Student: The target is a carboxymuconolactone decarboxylase-like domain-containing protein from the Terrabacteria group.

Target sequence: MAEFGADTFPRPVDPAILSAFEAVWEGLAVAGTWWTAAERVAIVAATRRSLRLPLGETAPDIAGLSDAVGPDGLSPLTREVVRRLAVDAGRITREWATAAIGRMGHGHYVETVALVVQTVPIDLLCDLLGRPRQALPVPGKGEPSRVVPDGLGQEGAFVPWAVDGWSGPNVARALSFVPEDNSRRMGIVTSMYSGRHFGEMVWRHRALSRPQVELVAARTSAVNECFY

Starting minibinder: RSRSDRRFLRSVLRFMEEEGVDDPPVRRALEELRRDPSPAARRRLIDRLREYFRRRGNFEAAIRLAAAFLLDIAIGAVGDDDDD

Predicted structure:
């Protein structure tokens, strides 16, 4: 049976959503682009732990944090990046992100973001529906691929992302430095939003290029429920 | 000062406005979290939202709330600067 079988939820959930969740969980157990499977599972465990910790009035300065790997497979640096993404995202600035990327590298940073954003919504939906959270998988073996995609550029982002041949919205390319996790993340987004709500959210966050903003506006004024 | 809890609170408040949620227990839990941003206050808010969704049968709205955090974090973390 699938990890997110329909019978494990107290209410019906769209099979497309369950399929997207299953893909995320299967991906956690496999070596990523930059992190091993064990490190990926540790990052998700740290995300869950961060949600149980009280917020401080100030955020730690990441420049002073050790990058030495501890018993849980993560460094204090990585744990603080996870904490900020998970519970303190309002303190993410270009300066902070640039410093974190300078310490971790683009790949580790973007993959960390991807792991947090893949798992927080799954856990939150489970909590909101009263379904127990899914147990983290046993990590598999293997080394990260370290593949850097072709066609990346900066275009105002803190990290390189897809530029050559890209015609979609910015929200879809945001984590394209790690394409497999970005695809799983977008699987969650496209399965969980209706067309109208997706358009409104993308517009509010200004995640579209200029031509895509005009396209969304035209669709909203025309009919609005068939946006893809 | 409490910007981190402001993003979670903002997402919930935006959700409530868009969905027309007017539920006194949920509003009280939001105010508690704003004054005392703690894991216990966050858990109580989630419990009140769960009870609200259960009473109203509005599970599509629960799905949208869960998804809202995905895009805010991803865009903010990689620098799609829409302002300041």
């Amino acid at each position: 049976m699938a990890e997110f079988g329909a019978d494990t939820f107290p209410r019906p959930v769209d099979p497309a959503i369950l399929s997207a969740f299953e893909a995320v969980w299967e991906g956690l157990a496999v070596a990523g682009t930059w992190w091993t499977a064990a490190e990926r599972v540790a990052i998700v465990a740290a995300t869950r732990r961060s949600l149980r910790l009280p917020l401080g009035e100030t955020a730690p300065d990441i420049a002073g944090l050790s990058d030495a790997v501890g018993p849980d497979g993560l460094s204090p640096l990585t744990r603080e990046v996870v904490r900020r993404l998970a519970v303190d995202a309002g303190r993410i600035t270009r300066e902070w992100a640039t410093a974190a990327i300078g310490r971790m590298g683009h790949g580790h940073y973007v993959e960390t973001v991807a792991l947090v954003v893949q798992t927080v919504p799954i856990d939150l939906l489970c909590d909101l529906l009263g379904r127990p959270r899914q147990a983290l998988p046993v990590p598999g073996k293997g080394e990260p691929s370290r593949v850097v995609p072709d066609g990346l550029g900066q275009e105002g982002a803190f990290v390189p992302w897809a530029v050559d041949g890209w015609s979609g919205p910015n929200v879809a390319r945001a984590l394209s430095f790690v394409p497999e996790d970005n695809s799983r993340r977008m699987g969650i987004v496209t399965s969980m939003y209706s067309g109208r709500h997706f358009g409104e959210m993308v517009w509010r966050h200004r995640a579209l290029s200029r031509p895509q903003v005009e396209l969304v506006a035209a669709r909203t004024s025309a009919v609005n429920e068939c946006f893809y | 000062r409490s910007r981190s809890d402001r993003r979670f609170l903002r997402s919930v408040l935006r959700f409530m406005e868009e969905e027309g949620v007017d539920d006194p227990p949920v509003r009280r839990a939001l105010e508690e979290l704003r004054r005392d941003p703690s894991p216990a206050a966050r858990r109580r808010l989630i419990d009140r939202l769960r009870e609200y969704f259960r009473r109203r049968g509005n599970f599509e709205a629960a799905i949208r709330l869960a998804a809202a955090f995905l895009l805010d974090i991803a865009i903010g973390a990689v620098g799609d600067d829409d302002d300041d």

All structures and binding changes here come from computer predictions rather than measurements.

In the first trial, what does A67L do to the binder?

Tutor: The modelled interaction gets much weaker. A67, in the binder's fourth helix, rests against the target's M192 and Y193. With leucine, no reliable bound arrangement emerges, perhaps because the space suits only a small side chain.

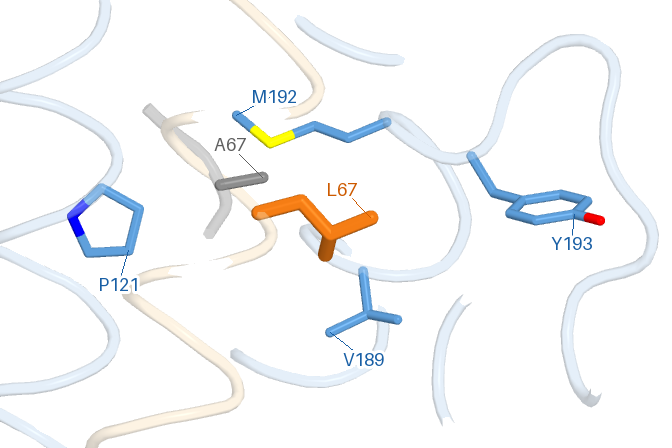
A67L beside target P121, V189, M192 and Y193, with the old side chain gray, the new one orange and target residues blue. Here and below, any dashes link polar atoms that lie close in one sampled model; a bond that most other predictions lack is treated as absent in the text.

Student: What about L49W, in the third helix?

Tutor: That swap is expected to reduce affinity sharply. L49 makes a hydrophobic contact with target L128, while the tryptophan variant cannot be placed with any certainty. Its broad ring may not fit.

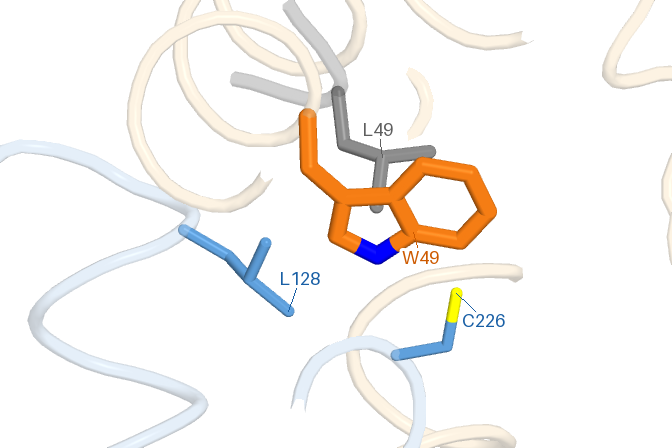
L49W with target L128 and C226.

Student: And R42K+F59R?

Tutor: The predicted interaction is far weaker. Binder R42 only grazes target L51, while F59 lies against target R11 and L129. Arginine at 59 could repel R11, but the swaps come together and yield no dependable complex, so the cause is unclear.

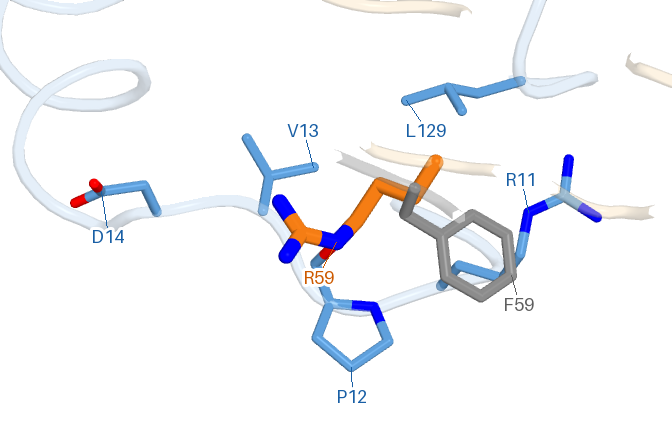
F59R near target R11, P12, V13, D14 and L129.

Student: How does I46L+A67V fare?

Tutor: It is expected to reduce affinity. The binder repositions, and residue 46 leaves target L124 and D127 for A218. Valine at 67 keeps target M192 and Y193 and adds V189. Extra bulk there may displace the helix, though either swap could be responsible.

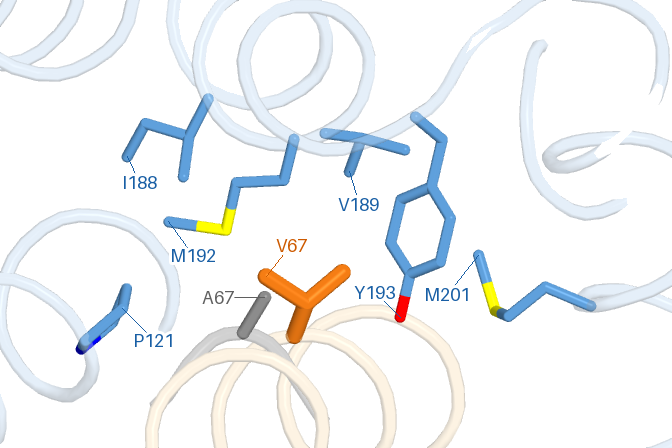
A67V among target residues including V189, M192 and Y193.

Student: What happens with F59Q?

Tutor: The modelled interaction gets stronger. Glutamine keeps phenylalanine's contacts with target R11 and L129 and adds a hydrogen bond to the backbone of target P12. A neutral amide probably suits this spot because it can pair with the loop's backbone without bringing positive charge near R11. This design becomes the baseline.

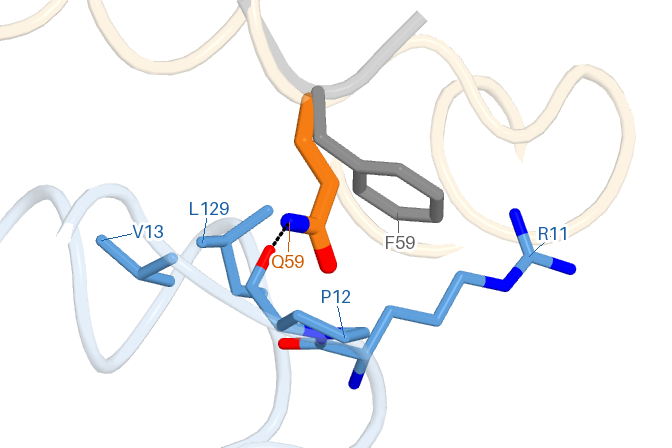
F59Q with target R11, P12, V13 and L129.

Student: On that baseline, what does I63V+A66L give?

Tutor: A large drop in predicted affinity. Binder I63 reaches target I17, L125 and M192, but the shorter valine retains only M192. Leucine at 66 adds target P121 and M192 to alanine's L124 and L125, yet the binder moves and its L49 loses target L128. Either shrinking 63 or enlarging 66 might spoil the fit.

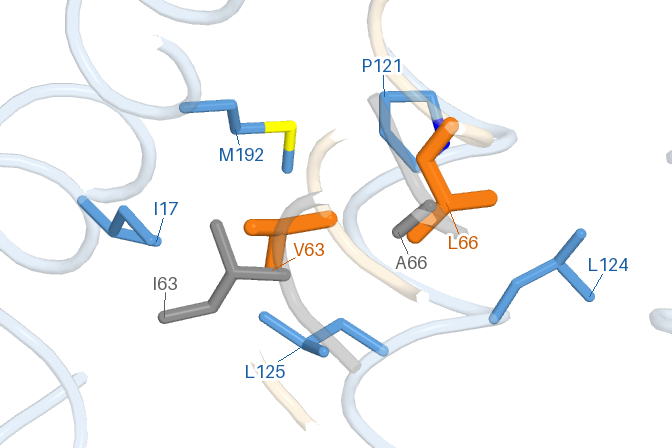
I63V+A66L with target I17, P121, L124, L125 and M192.

Student: What does A67L do now that Q59 is present?

Tutor: The modelled interaction again gets weaker, though the drop is less severe. Leucine adds target V189 to the M192 and Y193 contacts, but the backbone hydrogen bond to Y193 disappears. Binder A66 also loses target L124 and L125. Alanine probably lets this helix sit closer than a larger residue can.

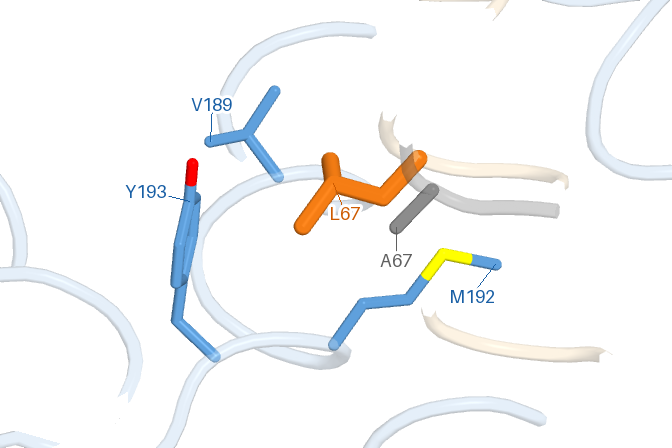
A67L against target V189, M192 and Y193.

Student: What about R3N+R64M?

Tutor: Together they are expected to reduce affinity greatly. Binder R3 only brushes target R91, and asparagine finds no lasting partner. Methionine at 64 keeps arginine's contact with target H197 and adds Y193, but the binder shifts and its L71 loses target M201. Neither swap can be singled out.

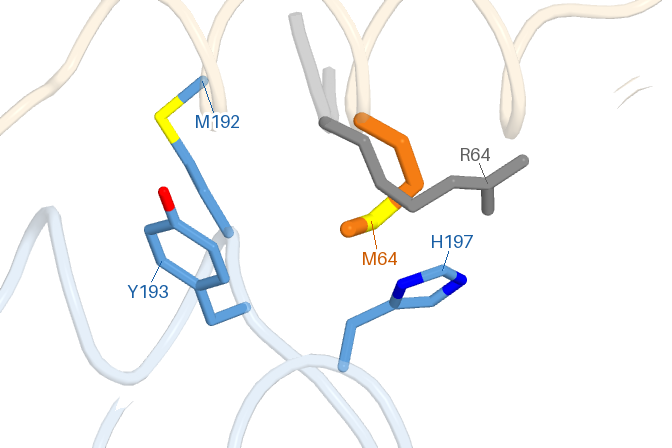
R64M beside target M192, Y193 and H197.

Student: And R42I?

Tutor: The modelled interaction gets much weaker. Arginine only skims target L51 and V87, and isoleucine makes no consistent contact. The binder moves, separating its L49 from target L128. Such faint original contacts don't explain so large a loss.

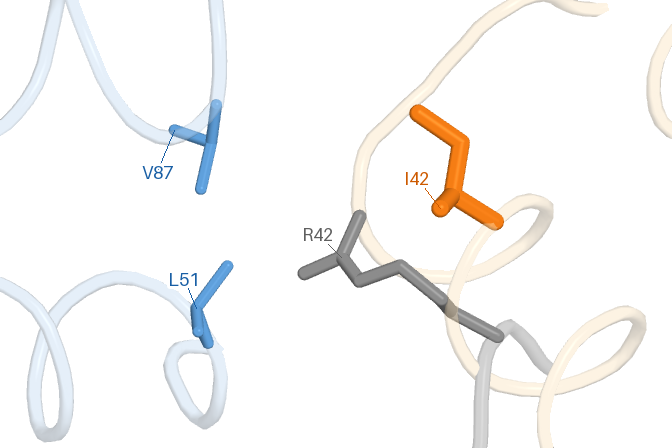
R42I near target L51 and V87.

Student: How does F53H turn out?

Tutor: Predicted affinity falls steeply. Binder F53 lies against target L128, and with histidine the complex becomes too uncertain to describe. A smaller, more polar ring is probably a poor cover for that leucine.

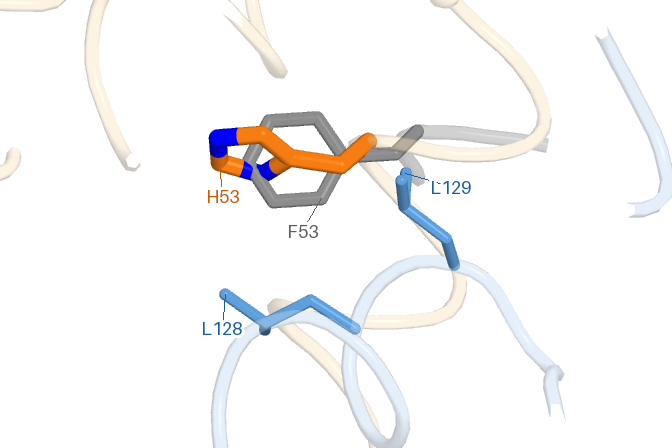
F53H laid onto the earlier design's pose, with target L128 and L129.

Student: What about F53L+D83N?

Tutor: This pair also makes the modelled interaction far weaker. Leucine hardly reaches target L128, and binder L49 loses it too. Position 83 has no regular target partner before or after. D83N may contribute, but both trials at 53 suggest that phenylalanine's size matters along with its hydrophobicity.

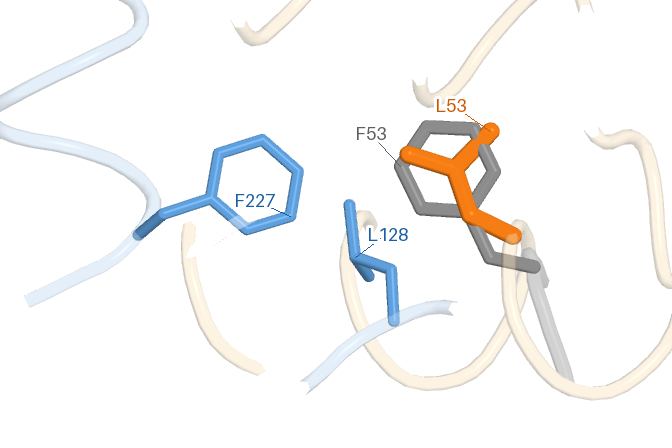
F53L with target L128 and F227, the old binder laid onto the new pose.

Student: What does A77H do?

Tutor: It is expected to reduce affinity substantially. Binder A77 nestles against target V113, and its backbone hydrogen-bonds to target Y109. Histidine gives no trustworthy placement, plausibly because its ring crowds that close approach.

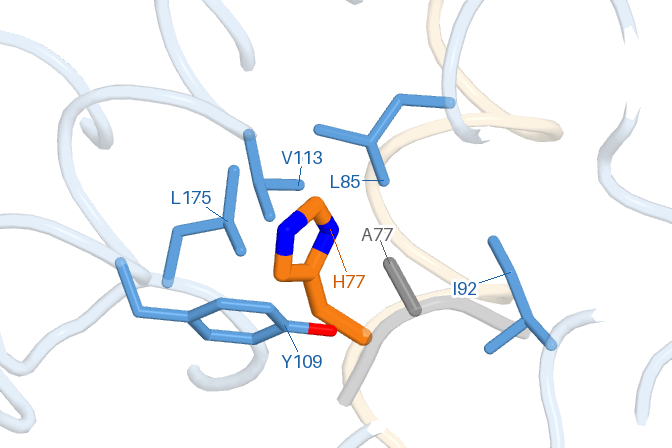
A77H laid onto the earlier design's pose, among target L85, I92, Y109, V113 and L175.

Student: And R64A?

Tutor: The modelled interaction gets far weaker. Arginine lies along target H197, whereas alanine loses it and only grazes target Y193. Reach may matter, but methionine reached H197 in a pair that also fared badly, so arginine's charge or shape could count too.

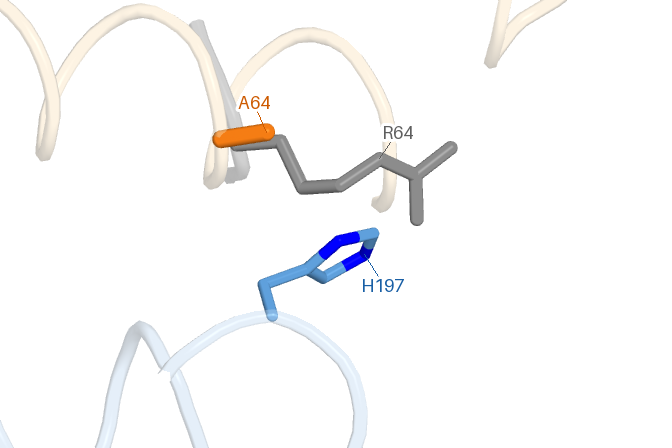
R64A beside target H197.

Student: What comes of R6F+D82P, in the binder's terminal loops?

Tutor: They are expected to enhance affinity. R6 has no stable target contact, while phenylalanine meets target L55, a suitable hydrophobic partner. Proline at 82 gives up aspartate's contact and backbone hydrogen bond with target R206, but the binder resettles and its D80 hydrogen-bonds to target N170. Either swap could supply the gain, and both join Q59 in the new baseline.

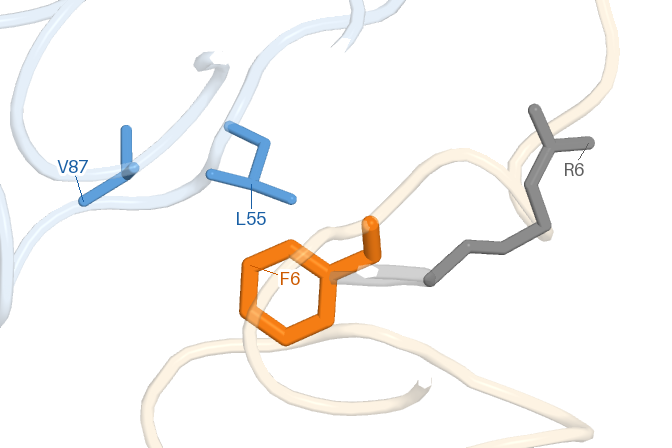
R6F with target L55 and V87.

Student: From there, what does R50E+L65F do?

Tutor: The modelled interaction weakens greatly. Binder residue 50 keeps target L128 but trades G130 for D127, placing glutamate near a like charge. Phenylalanine at 65 touches target L128, as leucine does. Binder F6 loses target L55, while binder F8 and I46 lose target L124. Repulsion or added bulk could each be the cause.

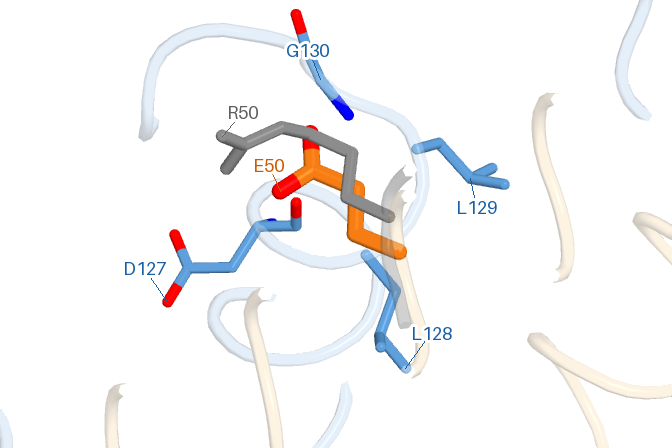
R50E with target D127, L128, L129 and G130.

Student: How about D81Y?

Tutor: Predicted affinity is essentially unchanged. Aspartate has no persistent partner, while tyrosine rests against target H205 and hydrogen-bonds to its backbone. Binder D72 gains a hydrogen bond to H205, and binder D80 exchanges its bond to target N170 for a salt bridge with target R94. The new contacts bring no clear net benefit, so the baseline keeps D81.

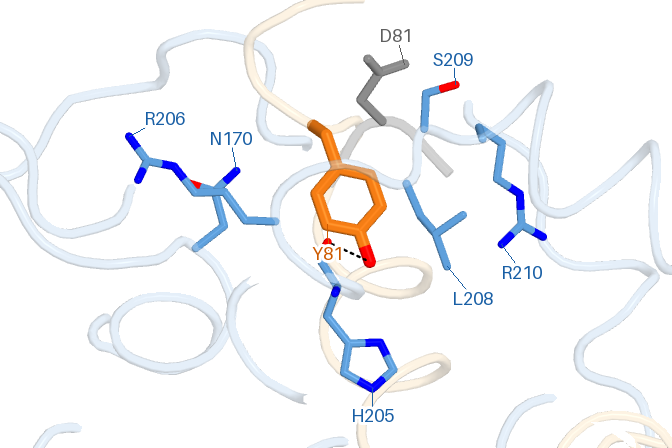
D81Y near target residues including N170, H205 and R206.

Student: And A62L?

Tutor: It is expected to reduce affinity. Leucine touches target L128 and L129, just as alanine does, but binder L49 and F53 both lose L128, and binder F6 loses target L55. The larger side chain seems to push its neighbors off their shared partner.

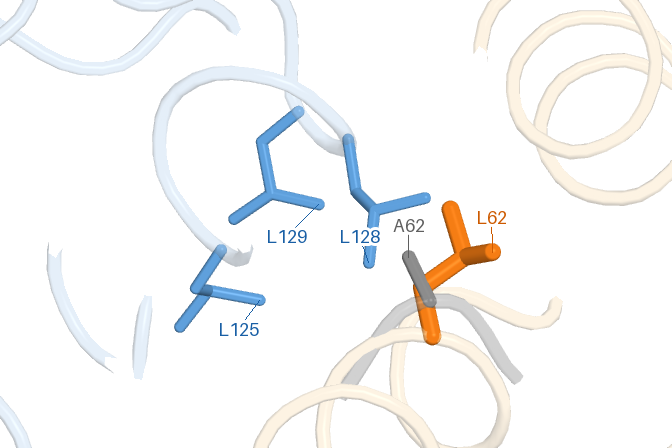
A62L with target L125, L128 and L129.

Student: Which design is best overall?

Tutor: The one carrying R6F+F59Q+D82P. Its modelled interaction is much stronger than the starting design's, and its interface is predicted with confidence.

Final sequence: RSRSDFRFLRSVLRFMEEEGVDDPPVRRALEELRRDPSPAARRRLIDRLREYFRRRGNQEAAIRLAAAFLLDIAIGAVGDDPDD

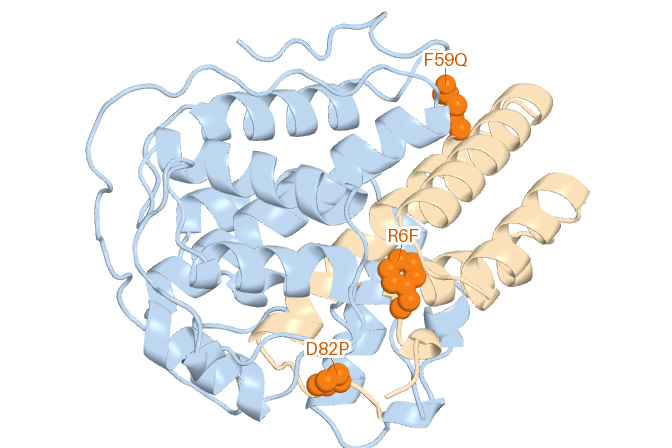
The whole final complex, with the target pale blue, the binder pale orange and side chains that differ from the start as orange spheres.

Student: So what does this target want from a binder?

Tutor: The predictions favor a closely fitted, mostly hydrophobic surface on the third and fourth helices. Binder L49, R50, F53, A62 and L65 surround target L128, with leucine preferred over tryptophan at 49 and phenylalanine over histidine at 53. Binder I46 and F69 cover target L124, and I63 reaches target I17, L125 and M192. Binder L70, L71, I73 and V78 extend the hydrophobic contact, though no trial varies them.

Alanine is favored at binder positions 62, 67 and 77, and possibly 66, where the evidence is a paired swap. Arginine is favored at 64, beside target H197, and at 42, for less evident reasons. Position 59 suits a neutral hydrogen-bonding side chain that reaches the target's P12 backbone. Phenylalanine at 6, against target L55, and proline at 82 are supported as a pair.

The predictions argue against enlarging those alanines, trimming F53 or R64 and, more tentatively, placing like charges beside target R11 or D127. Above all, they disfavor swaps that pull the binder away from target L128, even when new contacts form elsewhere.